# Fitting a nanobody to a polar patch on a PadR-type regulator

How does a small binding domain grip a surface that offers few greasy footholds? The target here is the N-terminal domain of a PadR-type transcription regulator from the Terrabacteria group. The patch in question mixes glutamine, lysine, arginine and histidine side chains with a few small alanines. Polar groups must find partners or stay in water, while alanines offer only shallow surfaces to pack against.

The binder is a nanobody, a single antibody domain that makes most of its contacts through three loops, CDR1 to CDR3. Every structure and every binding result below was calculated; none was measured in a laboratory.

Target sequence: MVQKRELIKGNSDSLLLCLLAQQAMYGYQIIKELEKRSQGYFQFKEGTLYPALHRLEKAGLIIGKWQMLANGRPRRYYHLTAKGHAKLSTERVQWQDFINAVNLILQPAEI

Starting nanobody: QVQLQESGGGLVQPGGSLRLSCAASGTLSRIKSLGWYRQAPGKERELVASIDGSGFGAYAESVEGRFTISRDNVKNTLYLQMNSLKPEDTAMYYCRDLLGTSWGQGTQVTVSS

Computed backbone of the complex, before any changes:
């Protein structure tokens, strides 16, 4: 059985791309949003997050830009590129097909 | 579910401009990731522009500097302003919820030299 950490590792790119497709975010914001939207299931740490962000930026799927917060602290906001959107679109179709197949087997037909 | 309908395509000379429209049947602001794809004859569909919930536009290299994506949540419309059009921009153009799965009928843009 795949442990929770291995599921997170195998799916982190898709989770990050999906969040950033909706809104630009800086690193800590991404961590908090993943935790919030997953009701605590995804608890990324900076040691996991930033290597994934660097990999995605090197692949041209996201781009970081510096921006000042209201309190004067600079933050690197990440934006999804057009290439990143295209990658995400492909992955979402594949993921939806997988979920549908699993649901047909694990969830009995609707009463 | 929000339906999206493309319009504004047509025939234009090289160097010309067109503005494509994408009308939403529901509340456009609920869709956080919107974009325009195009498909030229004999080619695969490609994403040419996207806009996120922050209003950040991202563009394919082939159109950067010439195309501008924008949204008007009051009019429930997504736009693609296309300037300095080239024959290579000839394609069927589709607007889309980038996190959705459906496609519209598209609007044809033809740039004839």
């Amino acid at each position: 059985m795949v442990q929770k950490r291995e599921l997170i590792k195998g799916n982190s790119d898709s989770l990050l791309l999906c969040l950033l497709a909706q809104q630009a975010m800086y690193g800590y914001q991404i961590i908090k949003e993943l935790e919030k939207r997953s009701q605590g299931y995804f608890q990324f740490k900076e040691g996991t997050l930033y290597p994934a962000l660097h990999r995605l930026e090197k692949a041209g799927l996201i781009i970081g830009k510096w921006q000042m917060l209201a309190n004067g602290r600079p933050r690197r906001y990440y934006h999804l590129t057009a290439k990143g959107h295209a990658k995400l679109s492909t992955e979402r179709v594949q993921w939806q097909d997988f979920i549908n197949a699993v649901n047909l087997i694990l969830q009995p037909a609707e009463i | 579910q929000v339906q999206l309908q493309e319009s504004g395509g047509g025939l234009v000379q090289p160097g010309g401009s067109l503005r494509l429209s994408c009308a939403a049947s529901g509340t456009l602001s609920r869709i956080k990731s919107l974009g325009w794809y195009r498909q030229a004859p004999g080619k695969e569909r490609e994403l040419v522009a996207s806009i996120d919930g922050s209003g950040f536009g991202a563009y394919a290299e082939s159109v950067e500097g010439r195309f501008t994506i924008s949204r008007d949540n009051v009019k429930n419309t997504l736009y693609l302003q296309m300037n300095s059009l080239k024959p290579e921009d000839t394609a069927m153009y589709y607007c889309r919820d980038l996190l959705g799965t459906s496609w519209g009928q598209g609007t044809q843009v033809t740039v004839s030299s």

Residues are numbered sequentially along each chain. In the starting model, the binder's CDR1 placed K32 against the target's Q22 and S33 at A21 and H85. In CDR2, S50 hydrogen-bonded to H85, G53 paired backbone to backbone with Q22, F56 covered K65 and H79, and A58 touched T81. L47, from the framework, lay against A82 and H85. In CDR3, L98 met H85, while L99 reached Q22, L88 and R92. Each mutant below was built from the best design so far.

## S50N + S54N

Against the starting design, the S50N + S54N mutant lost on predicted affinity. Both positions are in CDR2. S50 had packed on the target's H85 and hydrogen-bonded to it, while S54 only grazed Q22, Q23 and A24. The mutant's pose was too uncertain to read new contacts from. Asparagine is bulkier than serine, which may have upset the fit at H85, but the pair can't be separated. The starting design stayed the best.

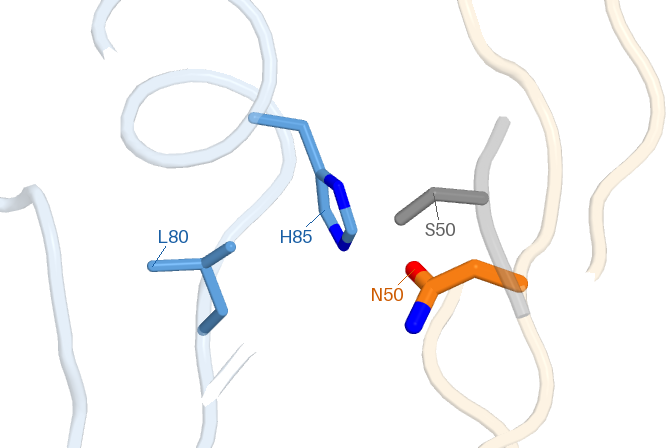
Close-up of S50N, with the old side chain in gray, the new one in orange and target residues L80 and H85 in blue. Only one of the repeated predictions is pictured each time, with dashes for its possible hydrogen bonds; the text counts only contacts that most of the models share.

## G53T + L99R

Predicted binding verdict for G53T + L99R in the binder: worsened. G53, in CDR2, had made a backbone-to-backbone hydrogen bond with the target's Q22. L99, in CDR3, had packed on Q22, L88 and R92, with its backbone also bonded to R92. No reliable placement emerged for either new residue. An arginine at 99 would probably be repelled by the like charge of the target's R92, though G53T may share the blame. The starting design was kept again.

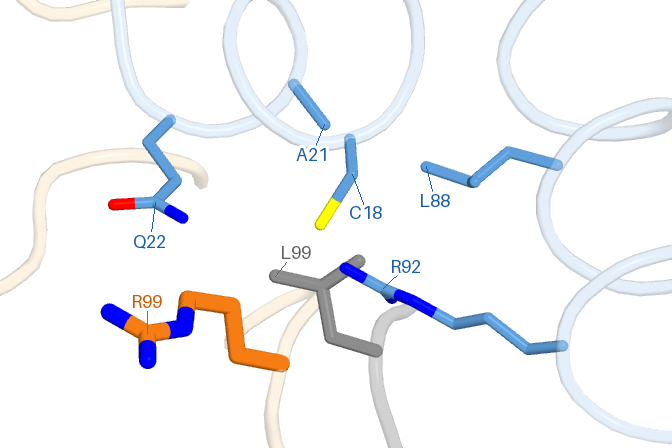
Close-up of L99R in the binder, with target residues C18, A21, Q22, L88 and R92.

## I31A + L98E

The model suggested that I31A + L98E left affinity for the target higher than before. In CDR1, I31 had no steady partner, whereas A31 packed on the target's Q23. In CDR3, L98 had rested on H85; E98 instead packed on A21 and Q22.

The whole binder also shifted. S33 gave up its contacts with A21 for a backbone-to-backbone hydrogen bond with Q22, D52 gained a hydrogen bond to H79, and K32 lost its packing on Q22. A charged glutamate plausibly suits this polar edge better than leucine, but the two replacements were never tested apart. This mutant became the best design so far.

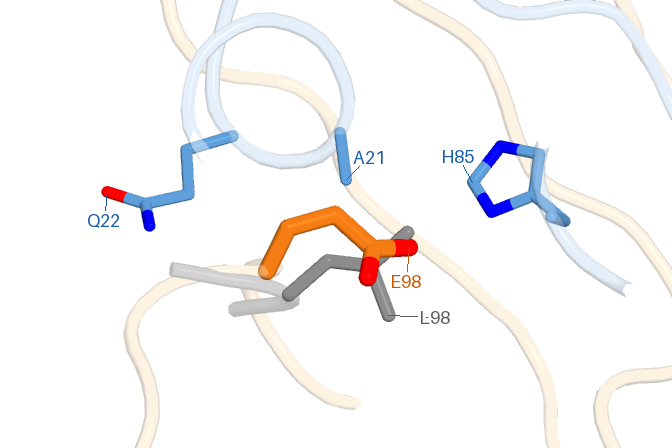
Close-up of L98E, with the old binder laid onto the new pose and target residues A21, Q22 and H85 shown.

## D52F

As far as binding the target goes, D52F was predicted to be strongly detrimental. In the best design so far, D52 sat in CDR2, packing on the target's A24 and H79 and hydrogen-bonding to H79. The model could not settle on a trustworthy position for F52. Phenylalanine has no polar group in its side chain with which to replace aspartate's, so losing the histidine partnership is a likely cause. D52 was retained.

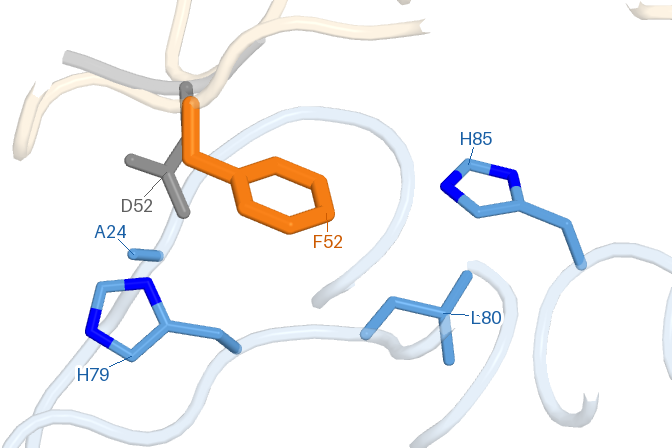
Close-up of D52F, with the variant laid onto the earlier design's pose and target residues A24, H79, L80 and H85 shown.

## A31S

After A31S, the binder was predicted to show parity in affinity with the best design so far. This CDR1 replacement cost the packing on the target's Q23, and S31 found no steady partner of its own. Nearby, the S33 side chain gained a hydrogen bond to the backbone of Q22 and packed on that residue, while E98 let go of it. These gains and losses may simply have offset one another. With no advantage predicted, A31 stayed.

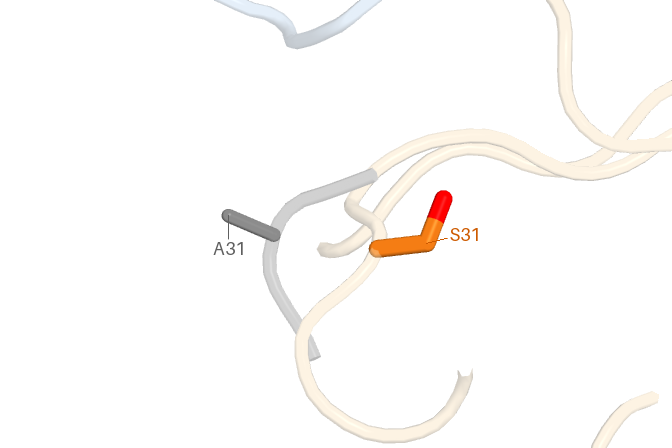
Close-up of A31S in the binder, with the old binder laid onto the new pose and no target residue near enough to be drawn.

## S33H + S54V

By the model's reckoning, the S33H + S54V mutant was a much weaker binder than the best design so far. S33, in CDR1, had been joined to the target's Q22 backbone to backbone; S54, in CDR2, merely brushed Q67 and H79. Neither new side chain could be placed with confidence. Histidine is far larger than serine and may not have fitted so close to Q22, but this pairing can't show which change did the harm. Both serines remained.

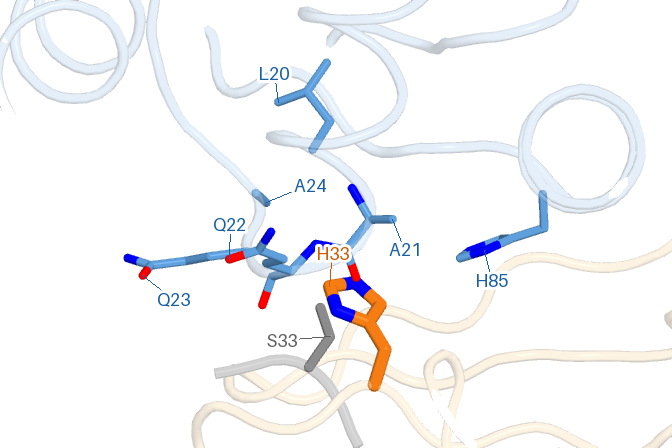
Close-up of S33H, with target residues L20, A21, Q22, Q23, A24 and H85.

## S54W

Against the best design so far, the S54W mutant won on predicted affinity. Serine at this CDR2 position had made only slight contact with the target's Q67 and H79. Tryptophan packed on both and on Y77 as well. Elsewhere, S33 now packed on Q22 and S50 on H85. A broad aromatic side chain probably makes better use of a surface that includes a tyrosine and a histidine. With a single replacement, the gain can be credited to W54, which was carried forward.

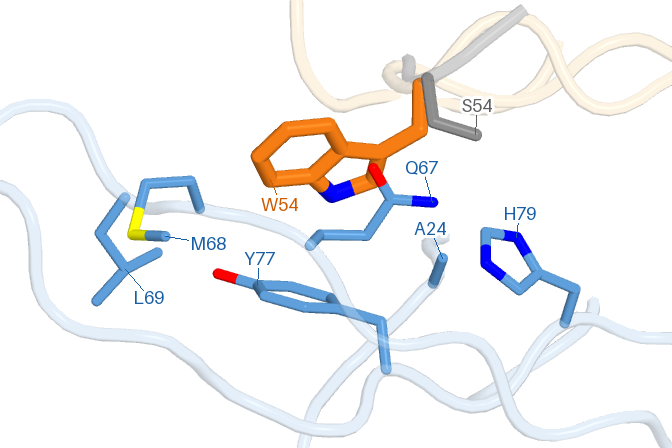
Close-up of S54W, with target residues A24, Q67, M68, L69, Y77 and H79.

## D52S + L99Q

Predicted binding verdict for D52S + L99Q in the binder: sharply worsened. D52, in CDR2, had packed on the target's A24 and hydrogen-bonded to H79, while L99, in CDR3, had packed on Q22. The new contacts could not be read reliably. Serine is polar but lacks aspartate's negative charge, which may matter beside a histidine. L99Q could also have contributed, so the loss belongs to the pair. Neither replacement was kept.

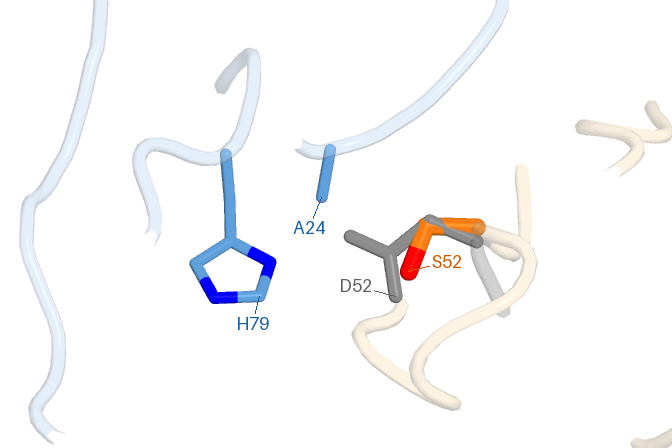
Close-up of D52S, with the variant laid onto the earlier design's pose and target residues A24 and H79 shown.

## K32N

The model suggested that K32N left affinity for the target higher than before. The contacts do not explain why. Both the lysine and the asparagine at this CDR1 position touched the target's Q22 only lightly. Meanwhile, S50 lost its packing on H85, A58 its packing on T81 and E98 its packing on A21. The replacement did remove a positive charge, but no contact shows what that gained. N32 nevertheless joined the best design so far.

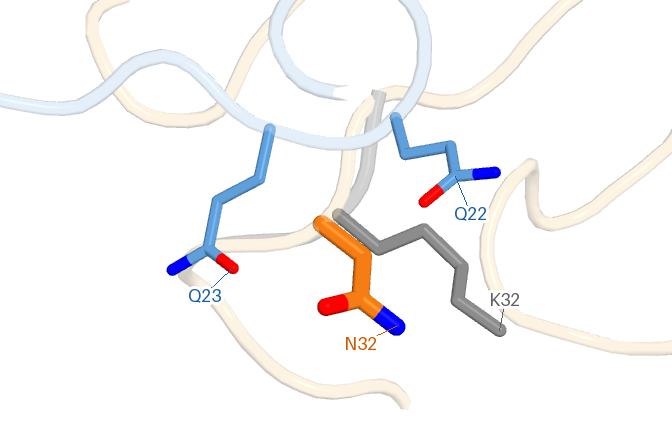
Close-up of K32N, with target residues Q22 and Q23.

## F56Y

As far as binding the target goes, F56Y was predicted to be neutral. F56, in CDR2, packed on the target's I63, K65 and H79. Tyrosine kept all three contacts and added T81. The two side chains share an aromatic ring, which probably explains why so little changed; the extra hydroxyl brought no predicted benefit. F56 was retained.

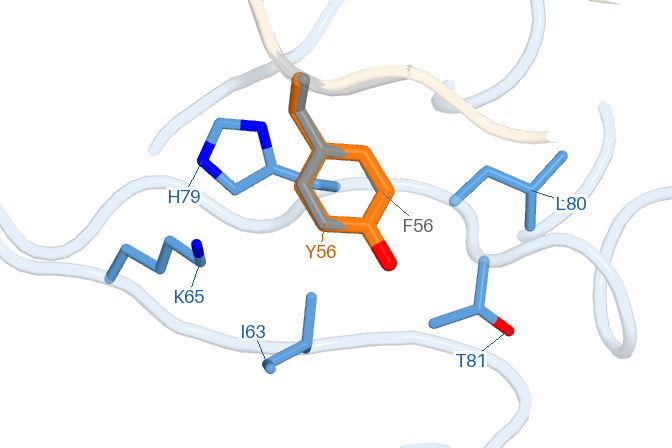
Close-up of F56Y, with target residues I63, K65, H79, L80 and T81.

## S33F

After S33F, the binder was predicted to show a large loss in affinity relative to the best design so far. This CDR1 serine had packed on the target's Q22 and paired with it backbone to backbone. The model gave no dependable view of what F33 did instead. Phenylalanine is much bulkier and cannot hydrogen-bond through its side chain, so crowding beside Q22 is a reasonable suspicion. S33 stayed.

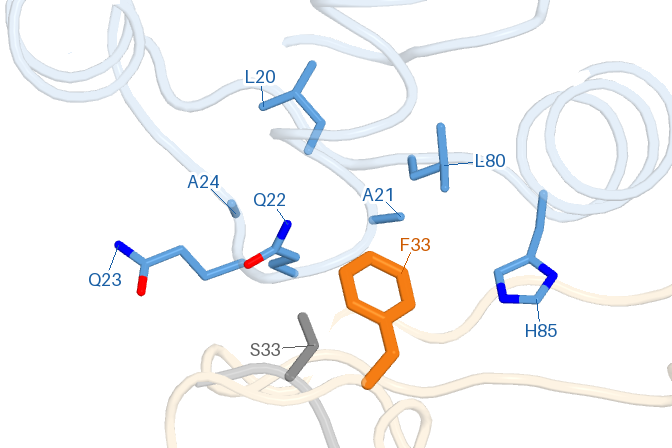
Close-up of S33F, with target residues L20, A21, Q22, Q23, A24, L80 and H85.

## A58R

By the model's reckoning, the A58R mutant was a much weaker binder than the best design so far. Yet its contacts looked richer. A58, in CDR2, had packed only on the target's A82; R58 packed on L80, T81 and A82, and its side chain hydrogen-bonded to the backbone of A21. N32 and S33 gained hydrogen bonds too, to Q23 and to the backbone of A21. Against that, A31 lost Q23 and D52 lost A24. This tally does not account for so large a drop. A58 was kept.

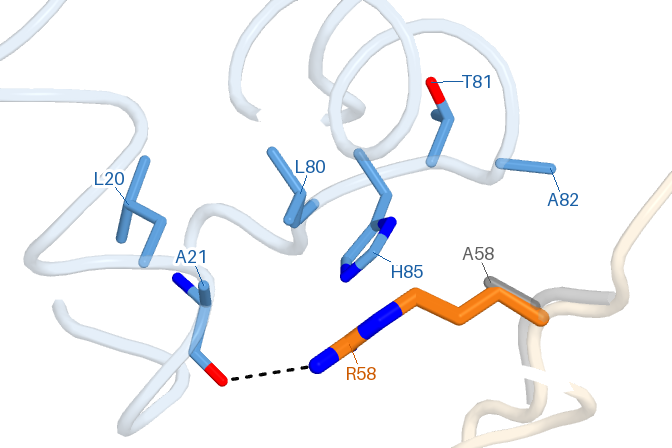
Close-up of A58R, with target residues L20, A21, L80, T81, A82 and H85.

## Y59W

Against the best design so far, the Y59W mutant lost heavily on predicted affinity. Y59, at the end of CDR2, had made only marginal contact with the target's A82, and W59 had no steady contact at all. Its neighbors rearranged: L47 came away from H85, D52 from A24, and L99 moved from Q22 to Q23. A31 and A58 gained contacts with A24 and H85. The larger tryptophan may have disturbed the loop, but the contacts alone don't settle it. Y59 remained.

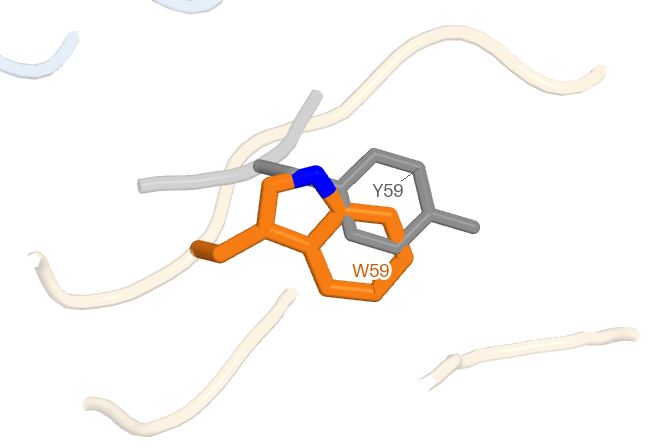
Close-up of Y59W in the binder, with no target residue near enough to be drawn.

## D52Y + W54H

Predicted binding verdict for D52Y + W54H in the binder: sharply worsened. Both replacements fell in CDR2, where D52 had packed on the target's A24 and hydrogen-bonded to H79, and W54 had covered Q67, Y77 and H79. The mutant's arrangement was too uncertain to interpret. Tyrosine lacks aspartate's charge and histidine has less surface than tryptophan, so either change could have hurt. The original pair was retained.

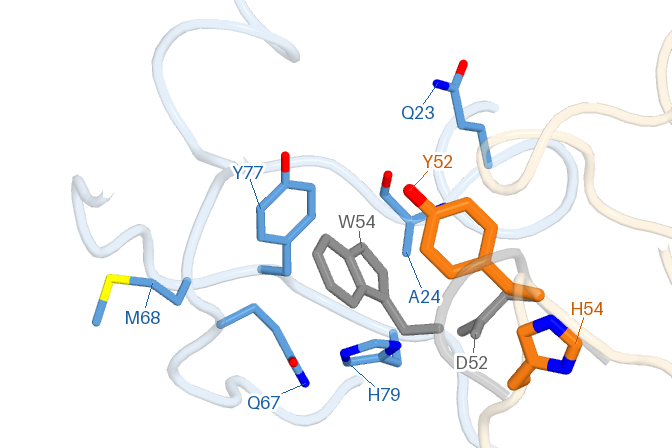
Close-up of D52Y + W54H, with the variant laid onto the earlier design's pose and target residues Q23, A24, Q67, M68, Y77 and H79 shown.

## F56K + Y59W

The model suggested that F56K + Y59W left affinity for the target far lower than before. F56 had packed on the target's I63, K65 and H79, and Y59 had barely met A82. Neither replacement could be located with confidence. K56 would bring a positive charge toward the target's own K65, a likely source of repulsion. But Y59W had already been predicted to be very harmful alone, so the share due to F56K is unknown. Neither was adopted.

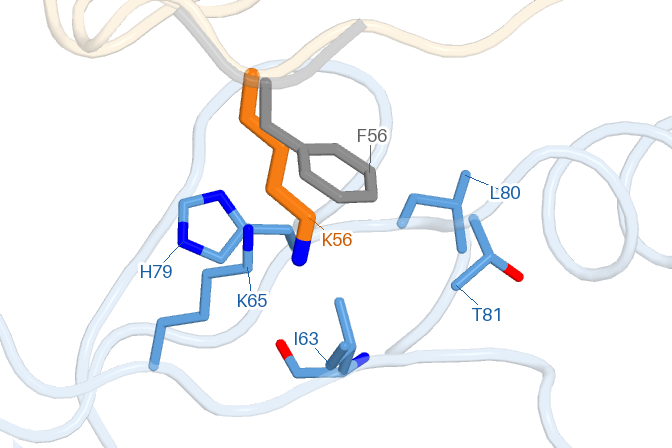
Close-up of F56K, with the variant laid onto the earlier design's pose and target residues I63, K65, H79, L80 and T81 shown.

## S33G

As far as binding the target goes, S33G was predicted to be strongly detrimental. S33 had packed on the target's Q22 and formed a backbone-to-backbone hydrogen bond with it. Glycine still has a backbone but no side chain to pack, and it makes a loop more flexible, which may have loosened this part of CDR1. No clear pose was available to check that idea. S33 was kept.

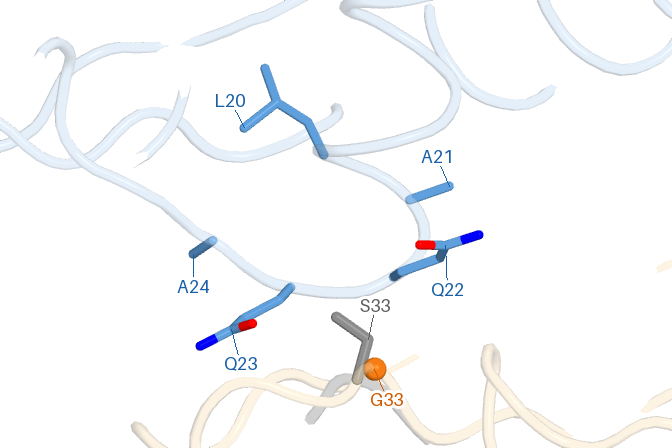
Close-up of S33G, with the variant laid onto the earlier design's pose and target residues L20, A21, Q22, Q23 and A24 shown.

## The final design

The best design overall was the one that K32N completed. It carries I31A, K32N, S54W and L98E, and its predicted affinity is far better than the starting nanobody's. Confidence in its modelled interface is moderate.

Final nanobody: QVQLQESGGGLVQPGGSLRLSCAASGTLSRANSLGWYRQAPGKERELVASIDGWGFGAYAESVEGRFTISRDNVKNTLYLQMNSLKPEDTAMYYCRDELGTSWGQGTQVTVSS

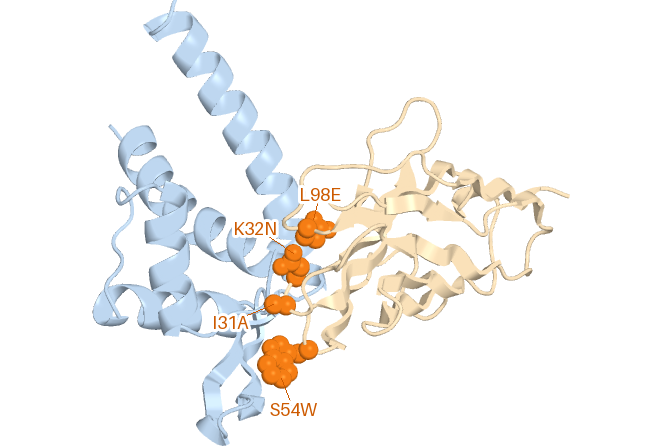
The whole final complex, with the target in pale blue, the binder in pale orange and the side chains that differ from the start as orange spheres.

## What this target wants from a binder

The predictions favor a broad aromatic at position 54, where tryptophan covers the target's Q67, Y77 and H79. Next to it, position 56 also favors an aromatic ring over I63, K65 and H79; phenylalanine and tyrosine were predicted to serve equally well. Lysine there looks risky, although it was only tried alongside the harmful Y59W.

Position 52 favors aspartate, which bonds to the target's H79. Phenylalanine alone was predicted to be much worse, and serine and tyrosine also failed, though each came with a second change.

Around the target's Q22, position 33 favors serine. Glycine and phenylalanine each failed alone, which suggests a side chain that is neither absent nor bulky; histidine failed too, in a pair. Alanine at 31 and glutamate at 98 arrived together, so their separate value is unknown, but serine matched alanine at 31. Leucine at 99 is the safer choice, since arginine and glutamine were both in losing pairs. Asparagine at 32 is favored for reasons the contacts leave open.

Finally, the predictions advise against arginine at 58 and tryptophan at 59. R58 gained contacts and still ranked far lower, a reminder that a longer list of contacts need not mean tighter predicted binding.